# Side-chain changes in a nanobody against a DUF5376 domain-containing protein

The nanobody covers a surface of a Pasteurellaceae DUF5376 domain-containing protein where strands, loops and a helix present aromatic, aliphatic and acidic side chains. All structures and binding changes described here are computed, and none has been checked by measurement.

Target sequence: MIVEFGYYDSSGKLAPRCVAKDSSDNARRAIATYILTLNDIDIVRLVLDDLKNSELTWKYIGTEAFDAFIDHNRVKLGFDLLDKCDEIDDESDHTEYLIPRKKLTYLLERWLAFIQKPIPDPDYVEIIDSEEAYK

Starting nanobody: QVQLQESGGGLVQAGGSLRLSCAASGSTSSIRLVGWYRQAPGKEREQVAGISRGGLTDYADSVKGRFTISRDNDTVYLQMNSLKPEDTAVYYCAAAVRPYYNGPDFADYWGQGTQVTVSS

Residues are numbered sequentially along each chain, without an antibody numbering scheme. Each variant is compared with the parent sequence, the best design up to that point.

## Y101->W

Binder Y101, in CDR3, packs against target L46, V47 and I61. The call for Y101->W is that predicted binding stays flat. The indole lies against target Y60 instead, and binder P99 and Y100 gain contacts, which may offset those lost. The parent is kept.

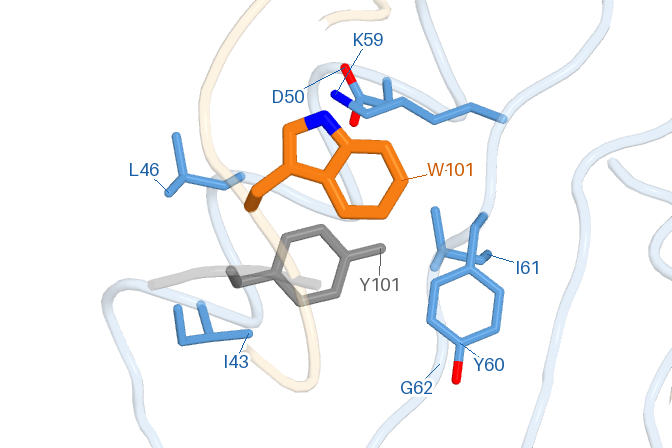
Y101->W near target L46, Y60 and I61, with the old side chain gray, the new one orange and target residues blue. Throughout, dashed lines are the polar contacts of just the one model drawn; the description keeps to bonds found in a majority of the models.

## S52->R and L56->P

In CDR2, S52 hydrogen-bonds to target D67, and L56 rests on target D67, F69, K76 and L77. The variant shows far poorer predicted binding and is discarded. It cannot be placed reliably on the target. Arginine may crowd a small site, or proline may distort the loop, but the two effects cannot be separated.

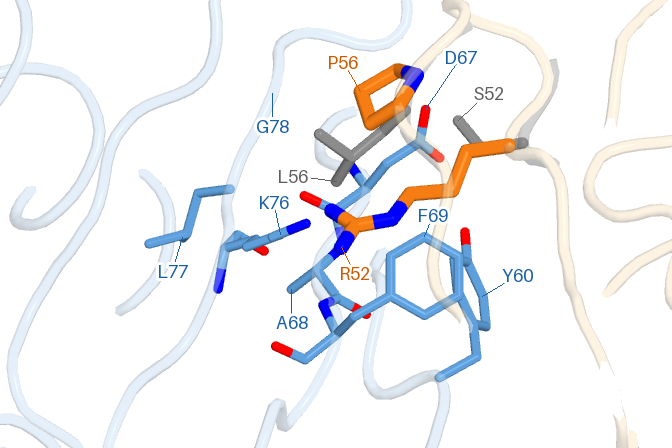
S52->R and L56->P, laid onto the parent's pose, near target D67, F69 and L77.

## Y101->R

Arginine replaces the tyrosine that lies on target L46, V47 and I61. With Y101->R, the target is expected to find the nanobody an unchanged partner. R101 makes a backbone hydrogen bond to target K59, while binder Y100 moves onto target L46, possibly compensating for the missing ring. The parent stays.

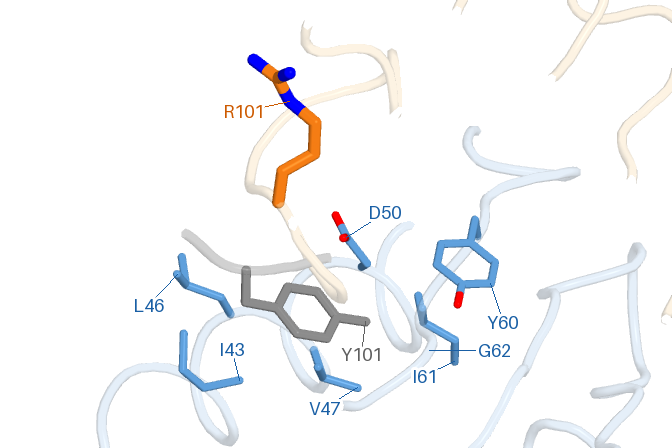
Y101->R near target L46, V47 and I61.

## Y59->V

Binder Y59, in CDR2, only grazes target W58. Y59->V is a probable wash for predicted binding and is not retained. Valine makes a backbone hydrogen bond to target W58, while binder R32 loses its salt bridge to target E64. The tyrosine ring appears to contribute little.

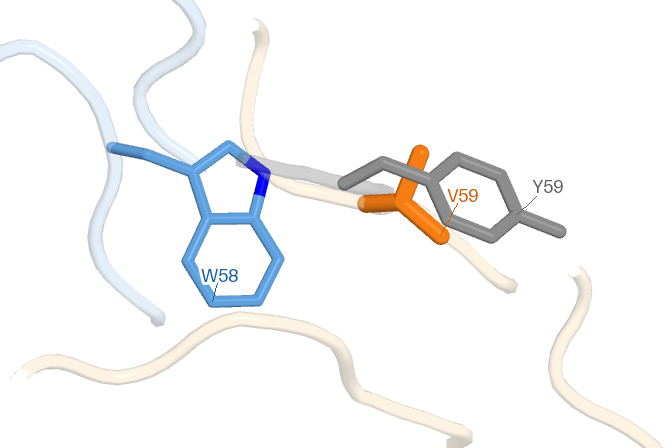
Y59->V beside target W58.

## Y100->F

Binder Y100, in CDR3, makes slight contact with target G62. The prediction for removing its hydroxyl is flat binding. Phenylalanine packs against target I43, a reasonable hydrophobic match that brings no evident gain. Tyrosine stays.

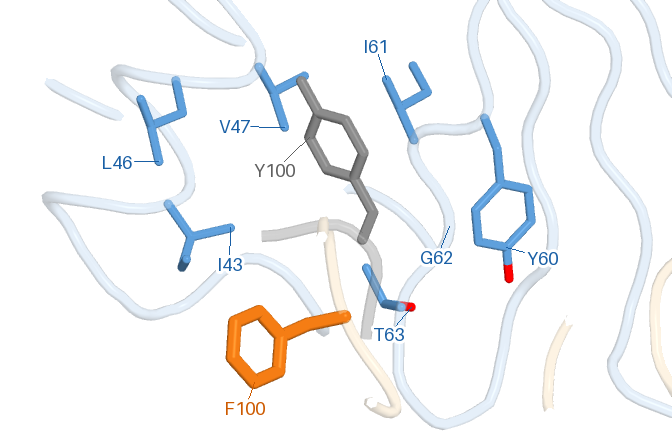
Y100->F near target I43 and G62.

## D58->G

Binder D58, in CDR2, hydrogen-bonds to target W58, forms a salt bridge with target K76, and lies against target F69 and the like-charged D71. The D58->G variant shows better predicted binding and becomes the parent sequence.

Glycine hardly reaches target W58 and F69, but binder L56 now packs on target A68 and binder A60 on target W58. A carboxylate held against aromatic rings and another acid probably costs more than its polar bonds repay, and removing it may let neighbors settle closer.

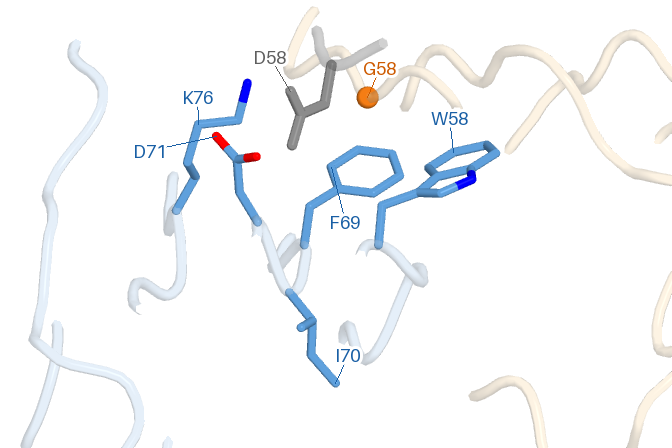
D58->G near target W58, F69, D71 and K76.

## Y100->F with G58 present

In this parent, Y100 lightly touches target I43 and G62. Phenylalanine here is again expected to make the nanobody neither a tighter nor a looser partner. It only skims target G62, T63 and E64, suggesting that neither ring is firmly seated. The parent is unchanged.

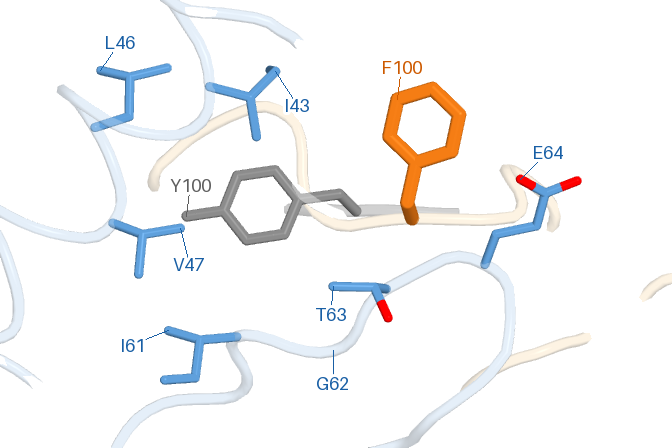
Y100->F near target I43, G62, T63 and E64.

## R53->H

Binder R53, in CDR2, forms a salt bridge with target D80 and packs on target L82. R53->H is predicted to make little difference and is not adopted. Histidine hydrogen-bonds to D80 and still reaches L82, so a polar partner for this acid may serve as well as a full charge.

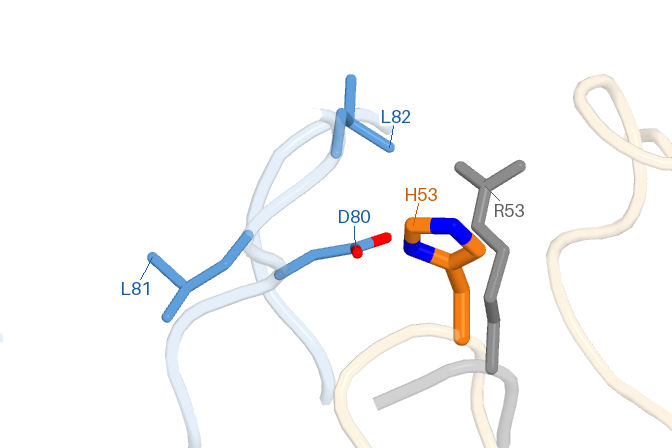
R53->H near target D80 and L82.

## R53->V and Y59->A

These changes remove the arginine paired with target D80 and the tyrosine at the edge of target W58. Predicted binding is down, and the parent is kept. V53 has no bond to D80, A59 remains marginal, and the contacts of binder L56 with target A68 and binder A60 with target W58 disappear. Leaving D80 without this partner is a plausible cause, although neither change is tested alone.

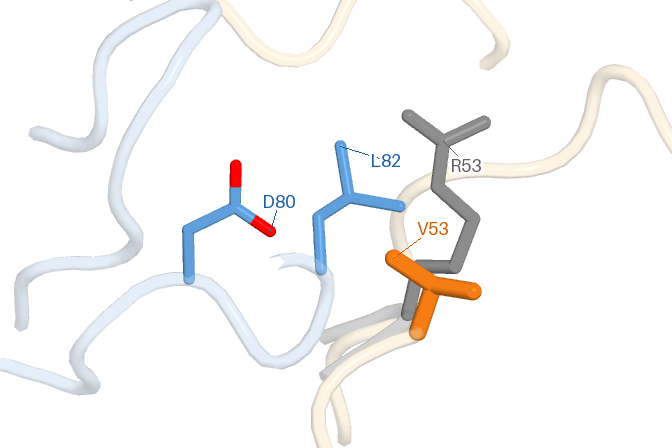
R53->V near target D80 and L82.

## N102->P and P104->N

In CDR3, N102 brushes target I43 and L46, and P104 has no lasting target contact. The variant shows better predicted binding, and both changes are carried forward.

Neither new residue makes much contact. However, binder P99 now packs on target G62 and T63 and forms a backbone-to-backbone hydrogen bond with G62. Relocating the proline may favor a loop shape that fits this stretch, though neither change can be credited individually.

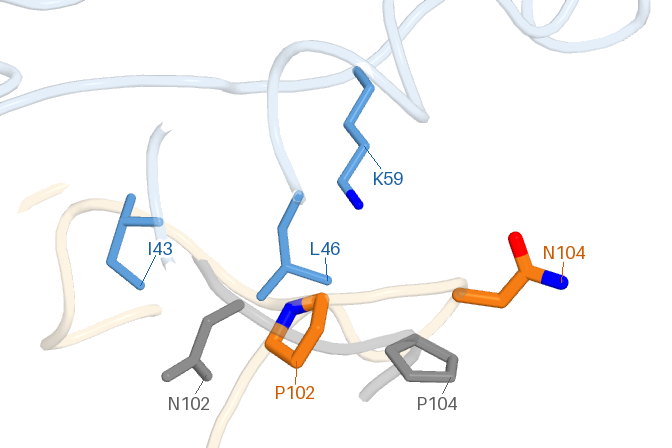
N102->P and P104->N near target I43, L46 and K59.

## G54->P and L56->M

In CDR2, the G54 backbone hydrogen-bonds to target D67, and L56 lies on target D67, F69, K76, L77 and E96. With both changes, the nanobody is expected to be an unchanged partner. Proline lacks a backbone NH but packs on target D67 and D80, while methionine preserves most of leucine's contacts. The exchange seems even, and the parent stays.

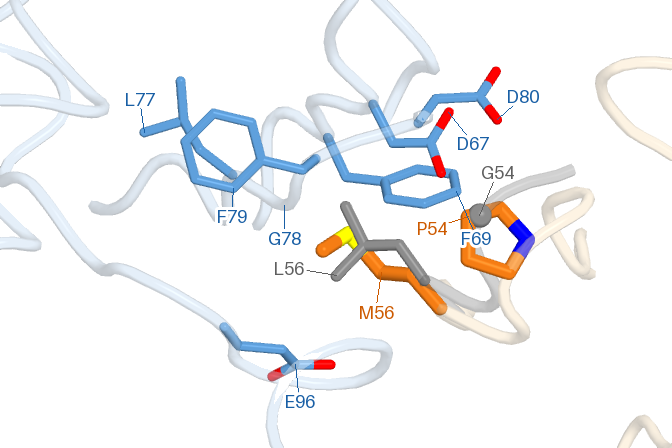
G54->P and L56->M near target D67, F69, L77 and D80.

## G103->D

Binder G103, in CDR3, makes a backbone hydrogen bond to target K59. G103->D is a probable improvement in predicted binding and joins the parent sequence.

The aspartate itself scarcely touches K59, but binder P102 and N104 both gain hydrogen bonds to it, and binder A60 returns to target W58. Replacing glycine may steady the loop, and a negative charge may suit the nearby lysine, although no salt bridge appears.

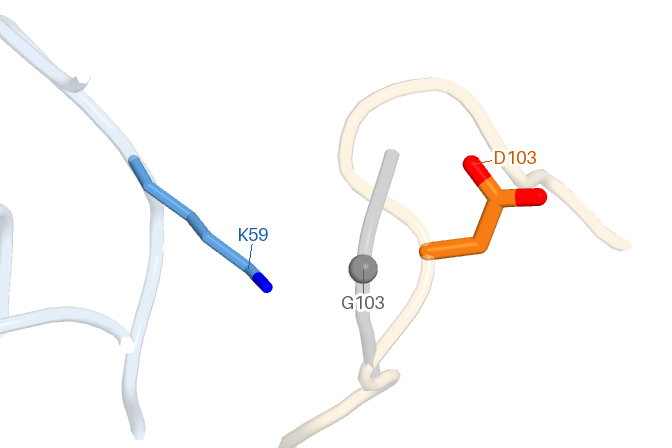
G103->D near target K59.

## R98->G and D105->N

Neither of these CDR3 residues holds a steady contact with the target. The call for the pair is flat predicted binding. The replacements also stay clear of the target, consistent with positions outside the interface. Neither is kept.

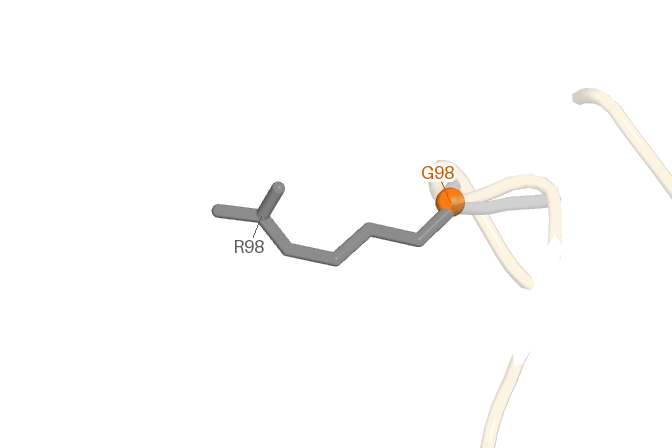
R98->G, with no target residue close enough to be drawn.

## Y101->I

Binder Y101 now engages target K59 through a backbone hydrogen bond. The Y101->I variant shows unchanged predicted binding. Isoleucine keeps that bond, which plausibly explains why the ring is dispensable. The parent is retained.

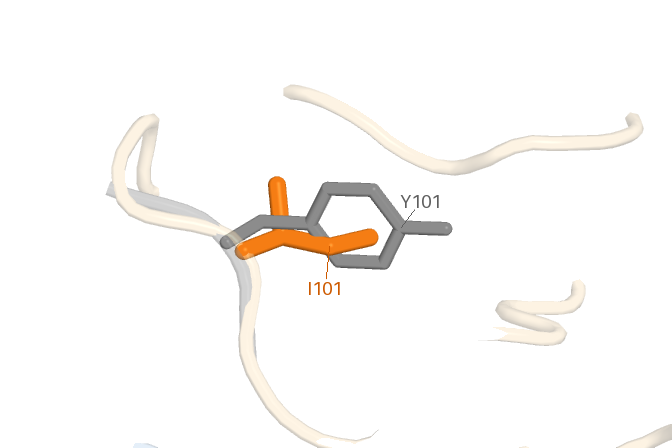
Y101->I, with no target residue close enough to be drawn.

## P99->T

Binder P99 packs on target G62 and T63, with a backbone hydrogen bond to G62. Threonine here is predicted to make the nanobody a looser partner, so proline stays. The packing survives, but the backbone bond is lost, as are the bonds from binder R32 in CDR1 to target T63 and D67. Proline's rigidity probably helps align these contacts.

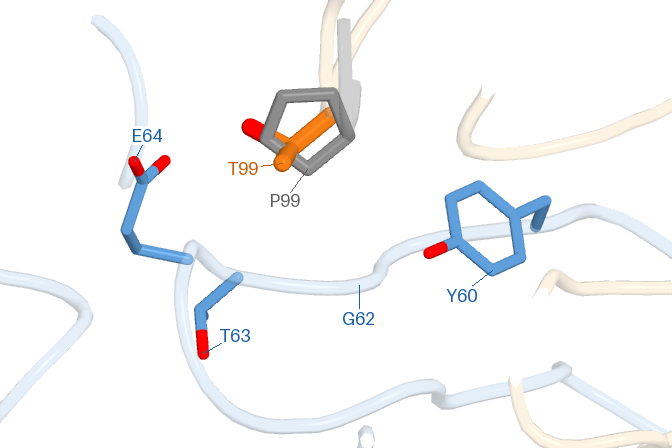
P99->T near target G62, T63 and E64.

## Y100->Q

In the current parent, Y100 packs among target I43, L46, V47, D50 and I61, and hydrogen-bonds to D50 and the L46 backbone. Y100->Q is predicted to cause a large impairment and is discarded.

Glutamine finds no stable contact, and binder P99 and G54 lose their backbone bonds to the target. A flexible amide probably cannot fill this largely hydrophobic site. The phenylalanine variants were made while the ring was only loosely engaged, so they do not test the hydroxyl's role here.

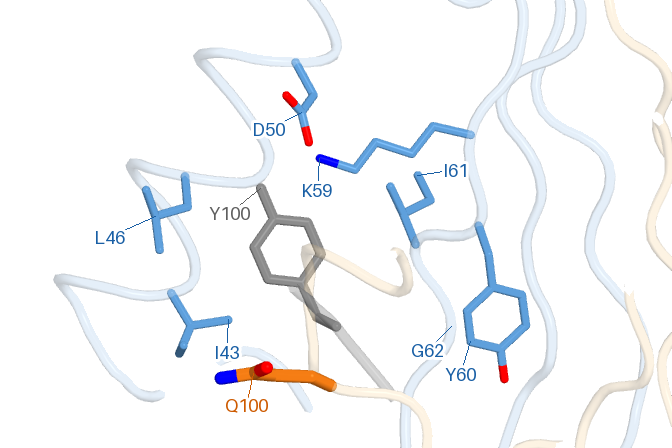
Y100->Q near target I43, L46, D50 and I61.

## Y101->D and P102->Y

Both binder residues make backbone hydrogen bonds to target K59, and P102 also packs on target L46. Predicted binding is sharply down, and the parent stands. D101 loses steady contact, Y102 only brushes L46 and K59, and bonds from binder R32 and P99 also disappear. Since position 101 tolerates tryptophan, arginine and isoleucine, losing the proline is a plausible cause, but the added acid may also be responsible.

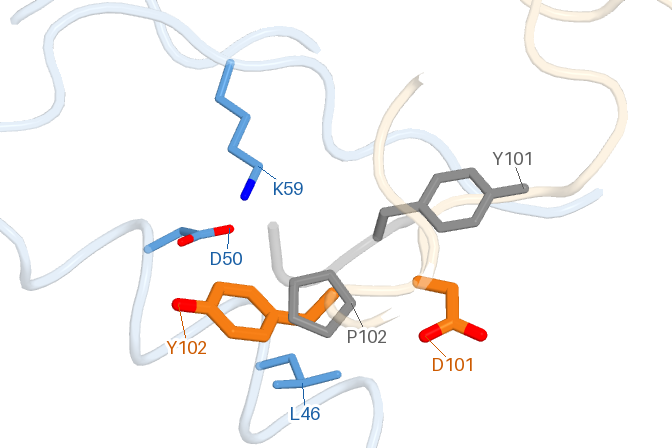
Y101->D and P102->Y near target L46, D50 and K59.

## The resulting design

The best design carries D58->G, N102->P, G103->D and P104->N. Its predicted binding is far better than that of the starting nanobody, with moderate confidence in the modelled interface.

Final sequence: QVQLQESGGGLVQAGGSLRLSCAASGSTSSIRLVGWYRQAPGKEREQVAGISRGGLTGYADSVKGRFTISRDNDTVYLQMNSLKPEDTAVYYCAAAVRPYYPDNDFADYWGQGTQVTVSS

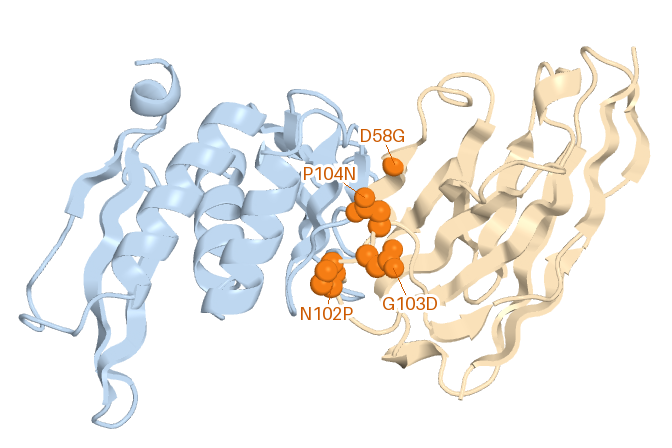
The final complex, with the target pale blue, the binder pale orange and the changed side chains as orange spheres.

## What the target wants from a binder

The predictions favor a CDR3 that seats an aromatic ring, binder Y100, between the target's helix and I61. Around it, they favor proline at 99 for backbone pairing with target G62, and the P102, D103 and N104 combination beside target K59. Binder position 101 accepts varied side chains, and 98 and 105 appear to matter little.

The acidic patch at target D67 and D80 is met by binder R32, the small polar S52, and arginine or histidine at 53. Binder L33 and leucine or methionine at 56 cover target F69, while glycine at 58 leaves room beside target W58.

The predictions disfavor aspartate at binder 58 near target D71, threonine at 99 and glutamine at 100. They also argue against three pairs whose members are not tested singly: R52 with P56, V53 with A59, and D101 with Y102.